Nanobody substitutions against a Rieske domain protein

The target is a Rieske domain-containing protein from Cytophagales.

Target sequence: MKTFTLGQSREQVMALIPDRGIKLVQLGTVKICVSRLGNEFFAFETLCPHQKTPLHQGQVTGLAEVICPLHHFRFDLHTGQVRSGNCAELKVYKNLLCEEGLQIFI

Starting nanobody, numbered sequentially along the chain: EVQLVESGGGLVQPGGSLTLSCAASGFISSFDYMAWYRQAPGKKRELVAGIFPDGTIYYMDSVKGRFTISRDNAKNSVYLQMNSLRAEDTAVYYCAALTSGPDGDTYWGQGTLVTVSS

Folding the sequences together gives this model.
Amino acid sequence: MKTFTLGQSREQVMALIPDRGIKLVQLGTVKICVSRLGNEFFAFETLCPHQKTPLHQGQVTGLAEVICPLHHFRFDLHTGQVRSGNCAELKVYKNLLCEEGLQIFI
Amino acid sequence: EVQLVESGGGLVQPGGSLTLSCAASGFISSFDYMAWYRQAPGKKRELVAGIFPDGTIYYMDSVKGRFTISRDNAKNSVYLQMNSLRAEDTAVYYCAALTSGPDGDTYWGQGTLVTVSS
Repeated sequence: MKTFTLGQSREQVMALIPDRGIKLVQLGTVKICVSRLGNEFFAFETLCPHQKTPLHQGQVTGLAEVICPLHHFRFDLHTGQVRSGNCAELKVYKNLLCEEGLQIFI
Repeated sequence: EVQLVESGGGLVQPGGSLTLSCAASGFISSFDYMAWYRQAPGKKRELVAGIFPDGTIYYMDSVKGRFTISRDNAKNSVYLQMNSLRAEDTAVYYCAALTSGPDGDTYWGQGTLVTVSS
């Protein structure tokens, strides 16, 4: 498990990741998705576990779910558990919004 | 006001062991993250190990397999068992506790010195 910091401050990260937005982010040699719902951030793998559809093209719901754009499978952003669909769980990563930015543990 | 107090530092020979302890006091009942950092003279502070409330753990590569972090959520305490100590582990070790979010804070202890020397 490695740690990365996205951005340079809390304020900058809040601006970079719009509410309910999903951004594809490069951290060293790894790409991940970062999303936000209100004041809470989520980090997860880029490809839907079902058929490898890019999740940054999906949607975040008010129930802290990401919806795959292809078959509309729903994944819990806190745990990666499948809420709708029949596939493997989504890999999610821990994060902390700190003074120096969003710290992500991969 | 939250205060973190470290203990357990000292002088130890290479290959030896130490246990660091950190207790949080104040009215905050839980933290989103508790961790140990270290800083050697002339170097930047680096994250050594961290632990989340659900038991998810981070270790820096150089200490993995030698150090073990644990926490007691009821006491807001975090511990670092350091085994197979090396000269490069010499540093001031700081306990940190963090509440995440736009209004969150990071709380730091005063530090406890660990010296690994023959």

All structures and binding changes here are computed predictions, unconfirmed by experiment.

1. What happens to binding if we change the nanobody's aspartate 54 to asparagine and glycine 101 to isoleucine? Predicted binding weakens, so the start remains the parent sequence. In the parent, Asp54 in CDR2 forms a salt bridge with target Lys94, while the backbone of Gly101 in CDR3 hydrogen-bonds to target Arg10 and Leu97. Losing the charge or crowding that backbone could each hurt, but this design has no reliable pose to distinguish them.

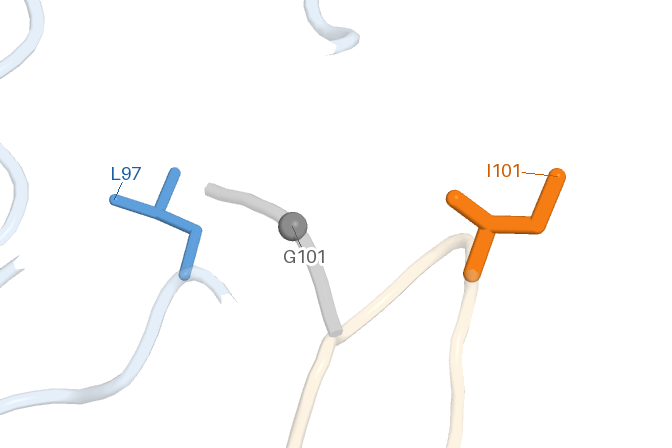
Glycine 101 to isoleucine, overlaid on the parent's pose near target Leu97, with the old residue gray, the new orange and the target blue. Only one of the repeated predictions is pictured each time, with dashes for its possible hydrogen bonds; the description keeps to bonds found in a majority of the models.

2. Is the design with tyrosine 58 to arginine worse at binding than the parent sequence? Yes, it is predicted to be worse and is dropped. Tyr58 in CDR2 rests against target Met1 and Thr3. Arginine's placement is uncertain, but a flexible, charged chain may be a poor replacement for a flat ring.

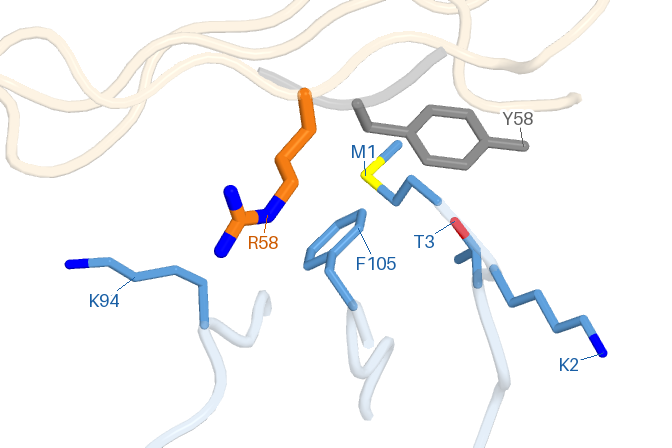
Tyrosine 58 to arginine, with target Met1, Lys2, Thr3, Lys94 and Phe105.

3. Is tyrosine 58 to glutamate positive, negative or null for affinity? Negative, by prediction, so Tyr58 stays. No dependable pose emerges. Since both charges fare worse here, the likelier cause is loss of the ring's packing against target Met1 and Thr3.

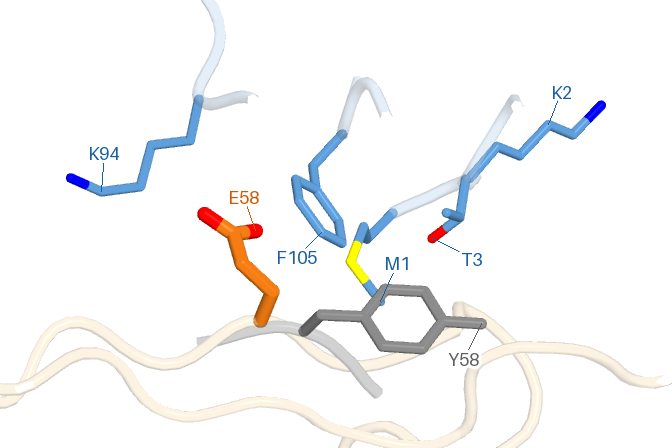
Tyrosine 58 to glutamate, with target Met1, Lys2, Thr3, Lys94 and Phe105.

4. Should serine 100 to arginine with proline 102 to glycine be considered a downgrade? Yes, a predicted downgrade, and neither is kept. In the parent's CDR3, Ser100 touches target Leu96 and hydrogen-bonds to the Leu97 backbone, while Pro102 meets target Asn39. Arginine may be too bulky and glycine may loosen the loop, though the new contacts are unresolved.

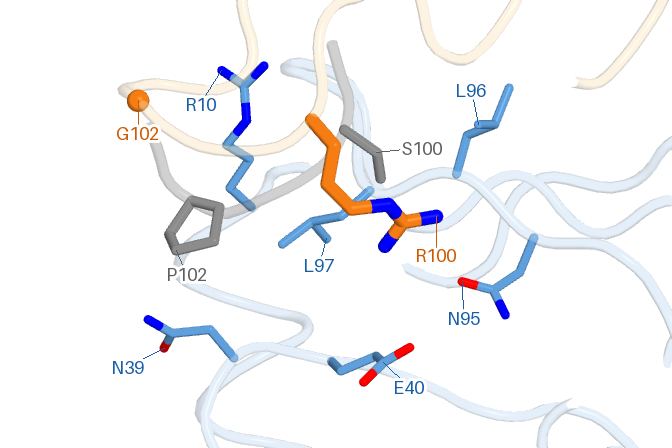
Serine 100 to arginine and proline 102 to glycine, overlaid on the parent's pose near target Arg10, Asn39, Leu96 and Leu97.

5. What do tyrosine 58 to proline and serine 100 to aspartate do to the strength of the complex? They weaken it in the model and are discarded. The design cannot be placed reliably. Proline removes the aromatic ring lying against target Met1 and Thr3, and aspartate may suit the spot beside hydrophobic target Leu96 less well than neutral serine.

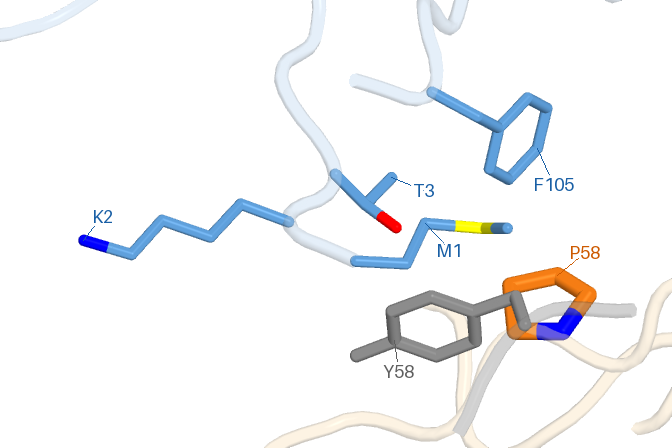
Tyrosine 58 to proline, with target Met1, Lys2, Thr3 and Phe105.

6. What happens to binding with isoleucine 57 to proline and aspartate 103 to serine? It is predicted to weaken, so the parent sequence stands. Ile57 in CDR2 only grazes target Met1, Asp103 in CDR3 has no lasting contact, and the new pose is uncertain. Contacts do not explain this result, although proline might distort the backbone beside the nanobody's Tyr58.

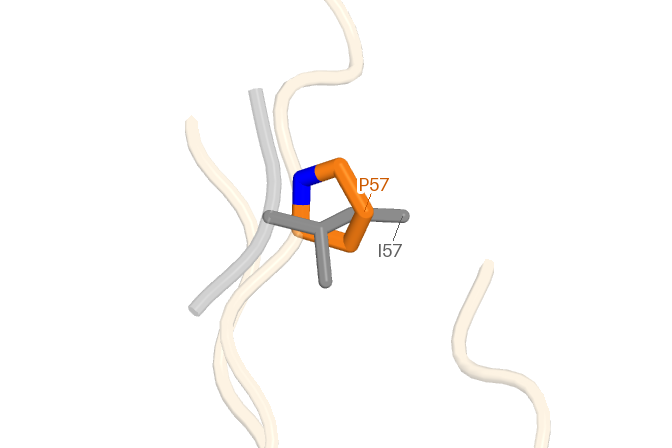
Isoleucine 57 to proline, with no target residue near enough to draw.

7. Does proline 102 to tyrosine make a worse binder than the parent sequence? Yes, the prediction is worse, and Pro102 is retained. Proline sits against target Asn39 and restricts the CDR3 backbone. Tyrosine yields no trustworthy pose, perhaps because this position needs a compact residue that shapes the loop.

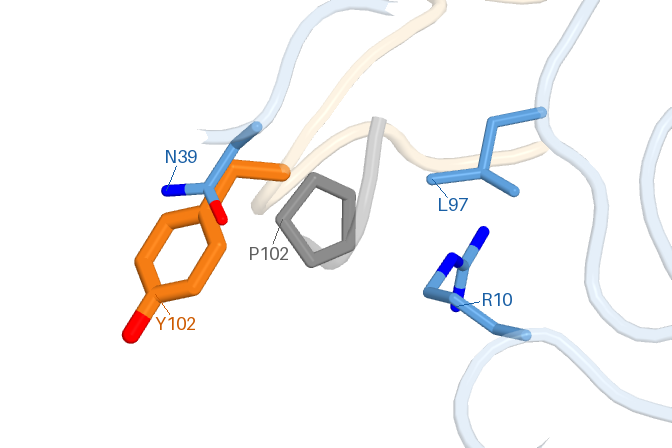
Proline 102 to tyrosine, with target Arg10, Asn39 and Leu97.

8. How does tyrosine 33 to tryptophan with phenylalanine 52 to glutamate rate for affinity: positive, negative or null? Negative, as computed, and both are set aside. Tyr33 in CDR1 and Phe52 in CDR2 cover target Leu96 and Phe105, with Phe52 also reaching target Lys94. The new arrangement is unclear, but burying a charge on this hydrophobic patch could be costly, and tryptophan could crowd it.

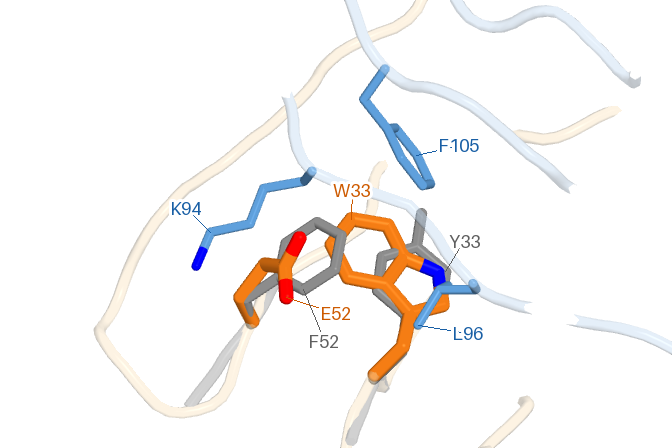
Tyrosine 33 to tryptophan and phenylalanine 52 to glutamate, overlaid on the parent's pose near target Lys94, Leu96 and Phe105.

9. Should leucine 98 to isoleucine count as a downgrade? No, it is a predicted upgrade, and this design becomes the parent sequence. Either side chain at this CDR3 position lies against target Leu96 and Cys98, so the contacts do not explain the gain. Isoleucine branches closer to the backbone, which may improve the fit or steady the loop.

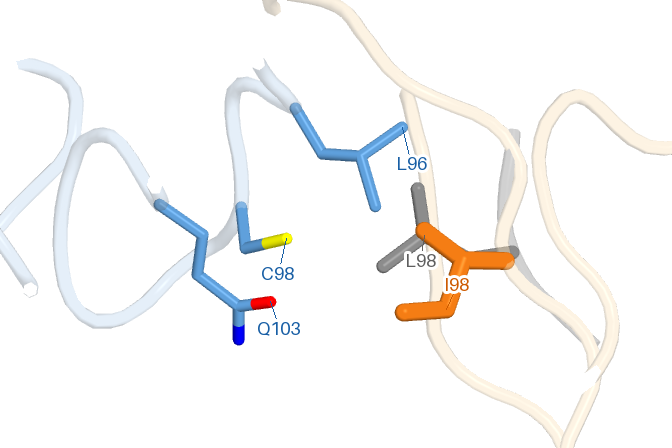
Leucine 98 to isoleucine, with target Leu96, Cys98 and Gln103.

10. What do threonine 56 to alanine and glycine 101 to proline do to the complex? They greatly weaken predicted binding, and neither carries forward. There is no reliable pose to inspect. Alanine shortens a CDR2 side chain that leans on target Lys94. Proline lacks a backbone amide hydrogen and restricts bending, so it could disrupt the bonds Gly101 makes with target Arg10 and Leu97.

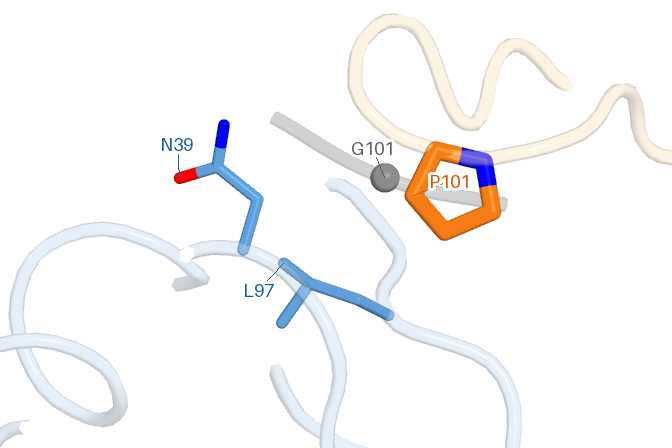
Glycine 101 to proline, overlaid on the parent's pose near target Asn39 and Leu97.

11. What happens to binding if we go with tyrosine 33 to phenylalanine and threonine 56 to isoleucine? It improves in the prediction, and both join the parent sequence. Phe33 keeps the contacts with target Leu96 and Phe105, and Ile56 still meets target Lys94. Each substitution removes a hydroxyl, which may suit the nonpolar patch and lysine's hydrocarbon stem, but their contributions cannot be separated.

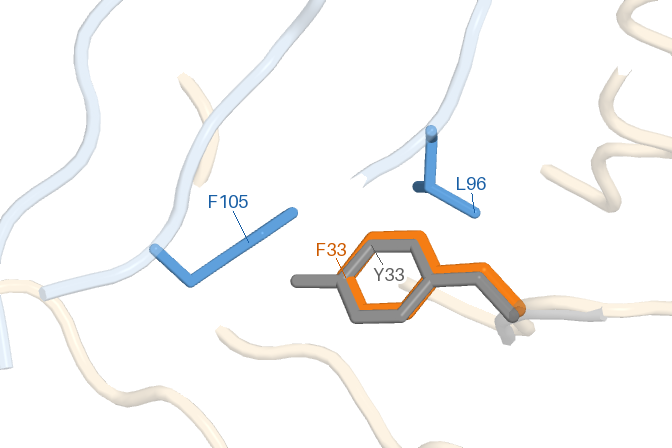
Tyrosine 33 to phenylalanine, with target Leu96 and Phe105.

12. Is the design with glycine 101 to arginine worse than the parent sequence? Yes, it is predicted to bind far worse and is rejected. Arg101 gains a salt bridge with target Glu40 but gives up the backbone hydrogen bonds to target Arg10 and Leu97. The nanobody's Ser100 also loses its packing against target Leu96. The new charge pair apparently cannot repay the lost backbone fit.

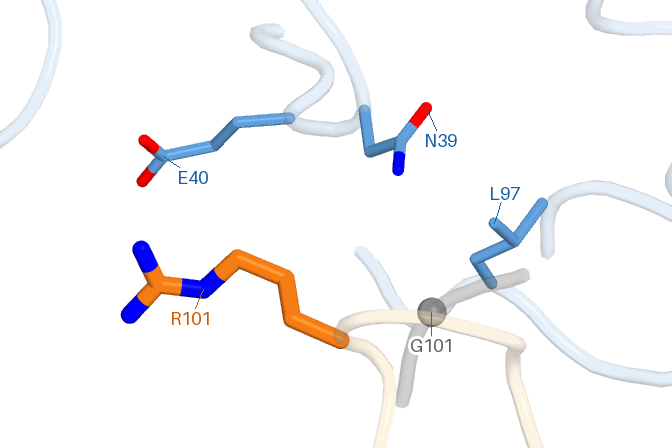
Glycine 101 to arginine, with target Asn39, Glu40 and Leu97.

13. Is threonine 99 to arginine with aspartate 105 to lysine positive, negative or null for affinity? Positive, by prediction, and both CDR3 substitutions enter the parent sequence. Thr99 only brushes target Leu97, and Asp105 has no steady partner. Arg99 keeps that light touch, and both new residues graze target Arg10. Such faint contacts near a like charge hardly explain the gain. However, the nanobody's Pro102 now reaches target Met14, suggesting that the loop settles more favorably.

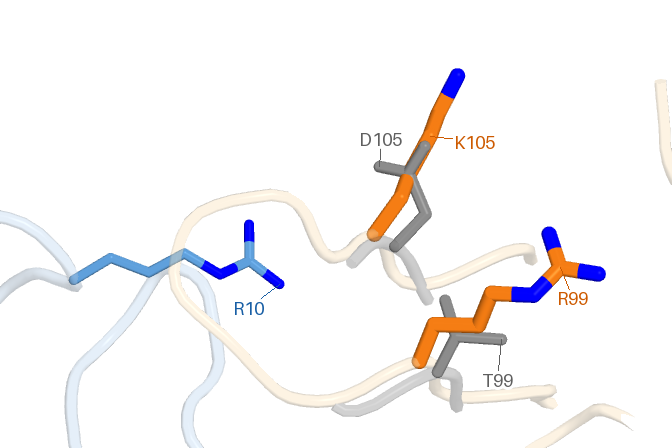
Threonine 99 to arginine and aspartate 105 to lysine, with target Arg10.

14. Would serine 100 to phenylalanine with proline 102 to threonine be a downgrade? Yes, a large predicted downgrade, leaving the parent sequence unchanged. Phenylalanine replaces the small residue that hydrogen-bonds to the target's Leu97 backbone, and threonine replaces the ring against target Met14 and Asn39. Crowding or a looser loop is plausible, though no settled pose shows either.

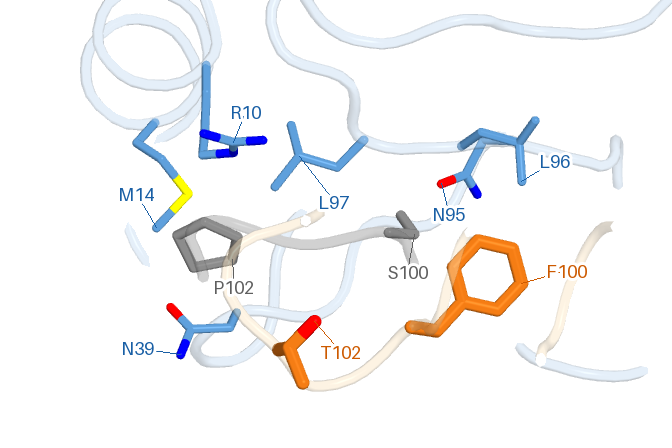
Serine 100 to phenylalanine and proline 102 to threonine, with target Arg10, Met14, Asn39, Leu96 and Leu97.

15. What do serine 100 to valine and glycine 104 to aspartate do to the strength of the complex? They weaken it sharply in the model and are dropped. Val100 loses serine's hydrogen bond and only skims target Asn39, Leu96 and Leu97. Asp104 in CDR3 trades glycine's backbone bond to target Arg10 for a salt bridge. Meanwhile, the nanobody's Gly101 loses its bonds to target Arg10 and Leu97, and Ile98 shifts from target Cys98 to Leu96. These losses probably outweigh the bridge.

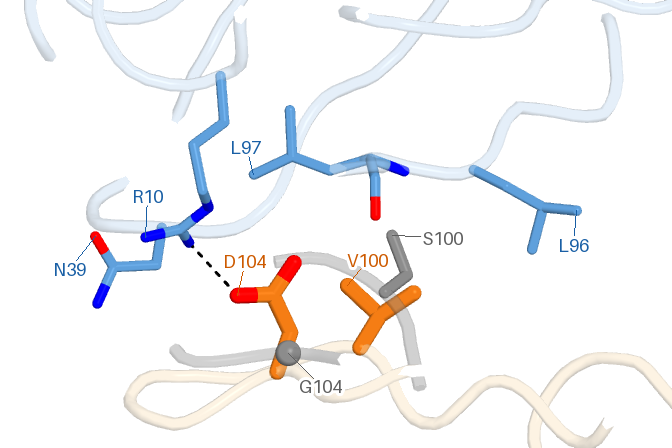
Serine 100 to valine and glycine 104 to aspartate, with target Arg10, Asn39, Leu96 and Leu97.

16. What happens to binding with glycine 101 to isoleucine alone? It is predicted to become much weaker, so Gly101 stays. Ile101 rests against target Glu40, without glycine's bonds to target Arg10 and Leu97. The nanobody's Ser100 shifts its packing from target Leu96 to Leu97, and Pro102 leaves target Met14 and Asn39. New backbone bonds, from Pro102 to target Arg10 and Gly104 to target Glu99, seem insufficient compensation. As with arginine, adding a side chain appears to unseat the loop.

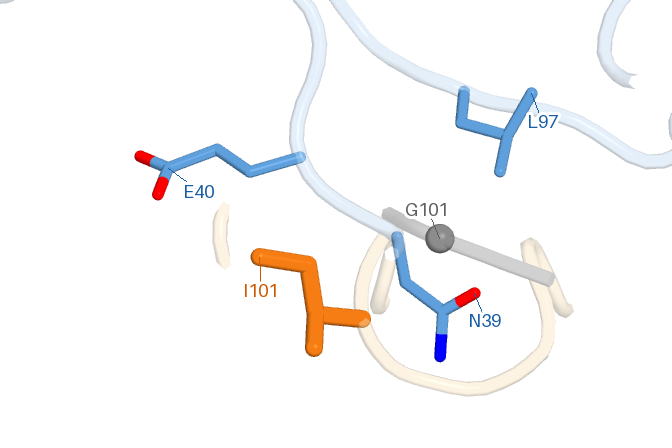
Glycine 101 to isoleucine, with target Asn39, Glu40 and Leu97.

17. Is the design with glycine 104 to glutamate a poorer binder than the parent sequence? Yes, it is computed to be poorer and is not kept. Glu104 replaces the backbone bond to target Arg10 with a salt bridge and touches target Cys98, but sits near the like charge of target Glu99. The nanobody also loses the contacts of Ile98 with target Cys98, Gly101 with target Arg10, and Pro102 with target Met14. Repulsion and loop displacement may both contribute.

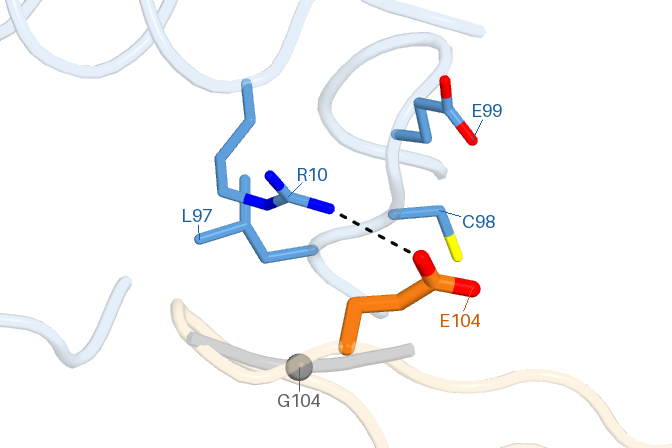
Glycine 104 to glutamate, with target Arg10, Leu97, Cys98 and Glu99.

Design 13 is the best overall and is predicted to bind far better than the start. It carries tyrosine 33 to phenylalanine, threonine 56 to isoleucine, leucine 98 to isoleucine, threonine 99 to arginine and aspartate 105 to lysine.

Final sequence: EVQLVESGGGLVQPGGSLTLSCAASGFISSFDFMAWYRQAPGKKRELVAGIFPDGIIYYMDSVKGRFTISRDNAKNSVYLQMNSLRAEDTAVYYCAAIRSGPDGKTYWGQGTLVTVSS

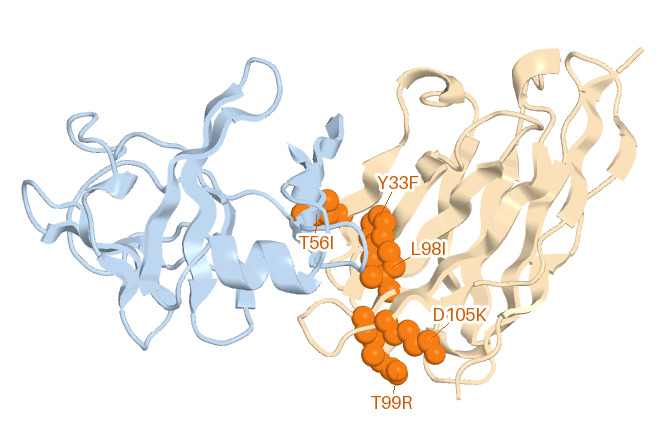
The whole final complex, with the target pale blue, the nanobody pale orange and side chains that differ from the start as orange spheres.

What does this target want from a binder? The predictions favor nonpolar cover for its exposed strands. In the confidently modelled final interface, the nanobody's Phe33 and Phe52 cover target Leu96 and Phe105, framework Leu47 also meets target Phe105, and Ile98 meets target Cys98. Aromatic Tyr58 spans target Met1, Thr3 and Phe105. Target Lys94 takes an acidic partner in Asp54 and hydrophobic neighbors in Phe52 and Ile56.

In CDR3, the predictions favor a close backbone fit: small, polar Ser100 and flexible Gly101 at target Leu97, Gly101 and Gly104 bonding to target Arg10, and compact Pro102 against target Met14 and Asn39. The nanobody's Arg99 and Lys105 are favored as a pair, despite little direct contact.

They disfavor charge at binder position 58, bulk at 101 or 102, and an acid at 104. Replacing Ser100 or Phe52 also looks risky, although these change only alongside other substitutions. Above all, they argue against gaining a salt bridge at the expense of the loop's backbone hydrogen bonds.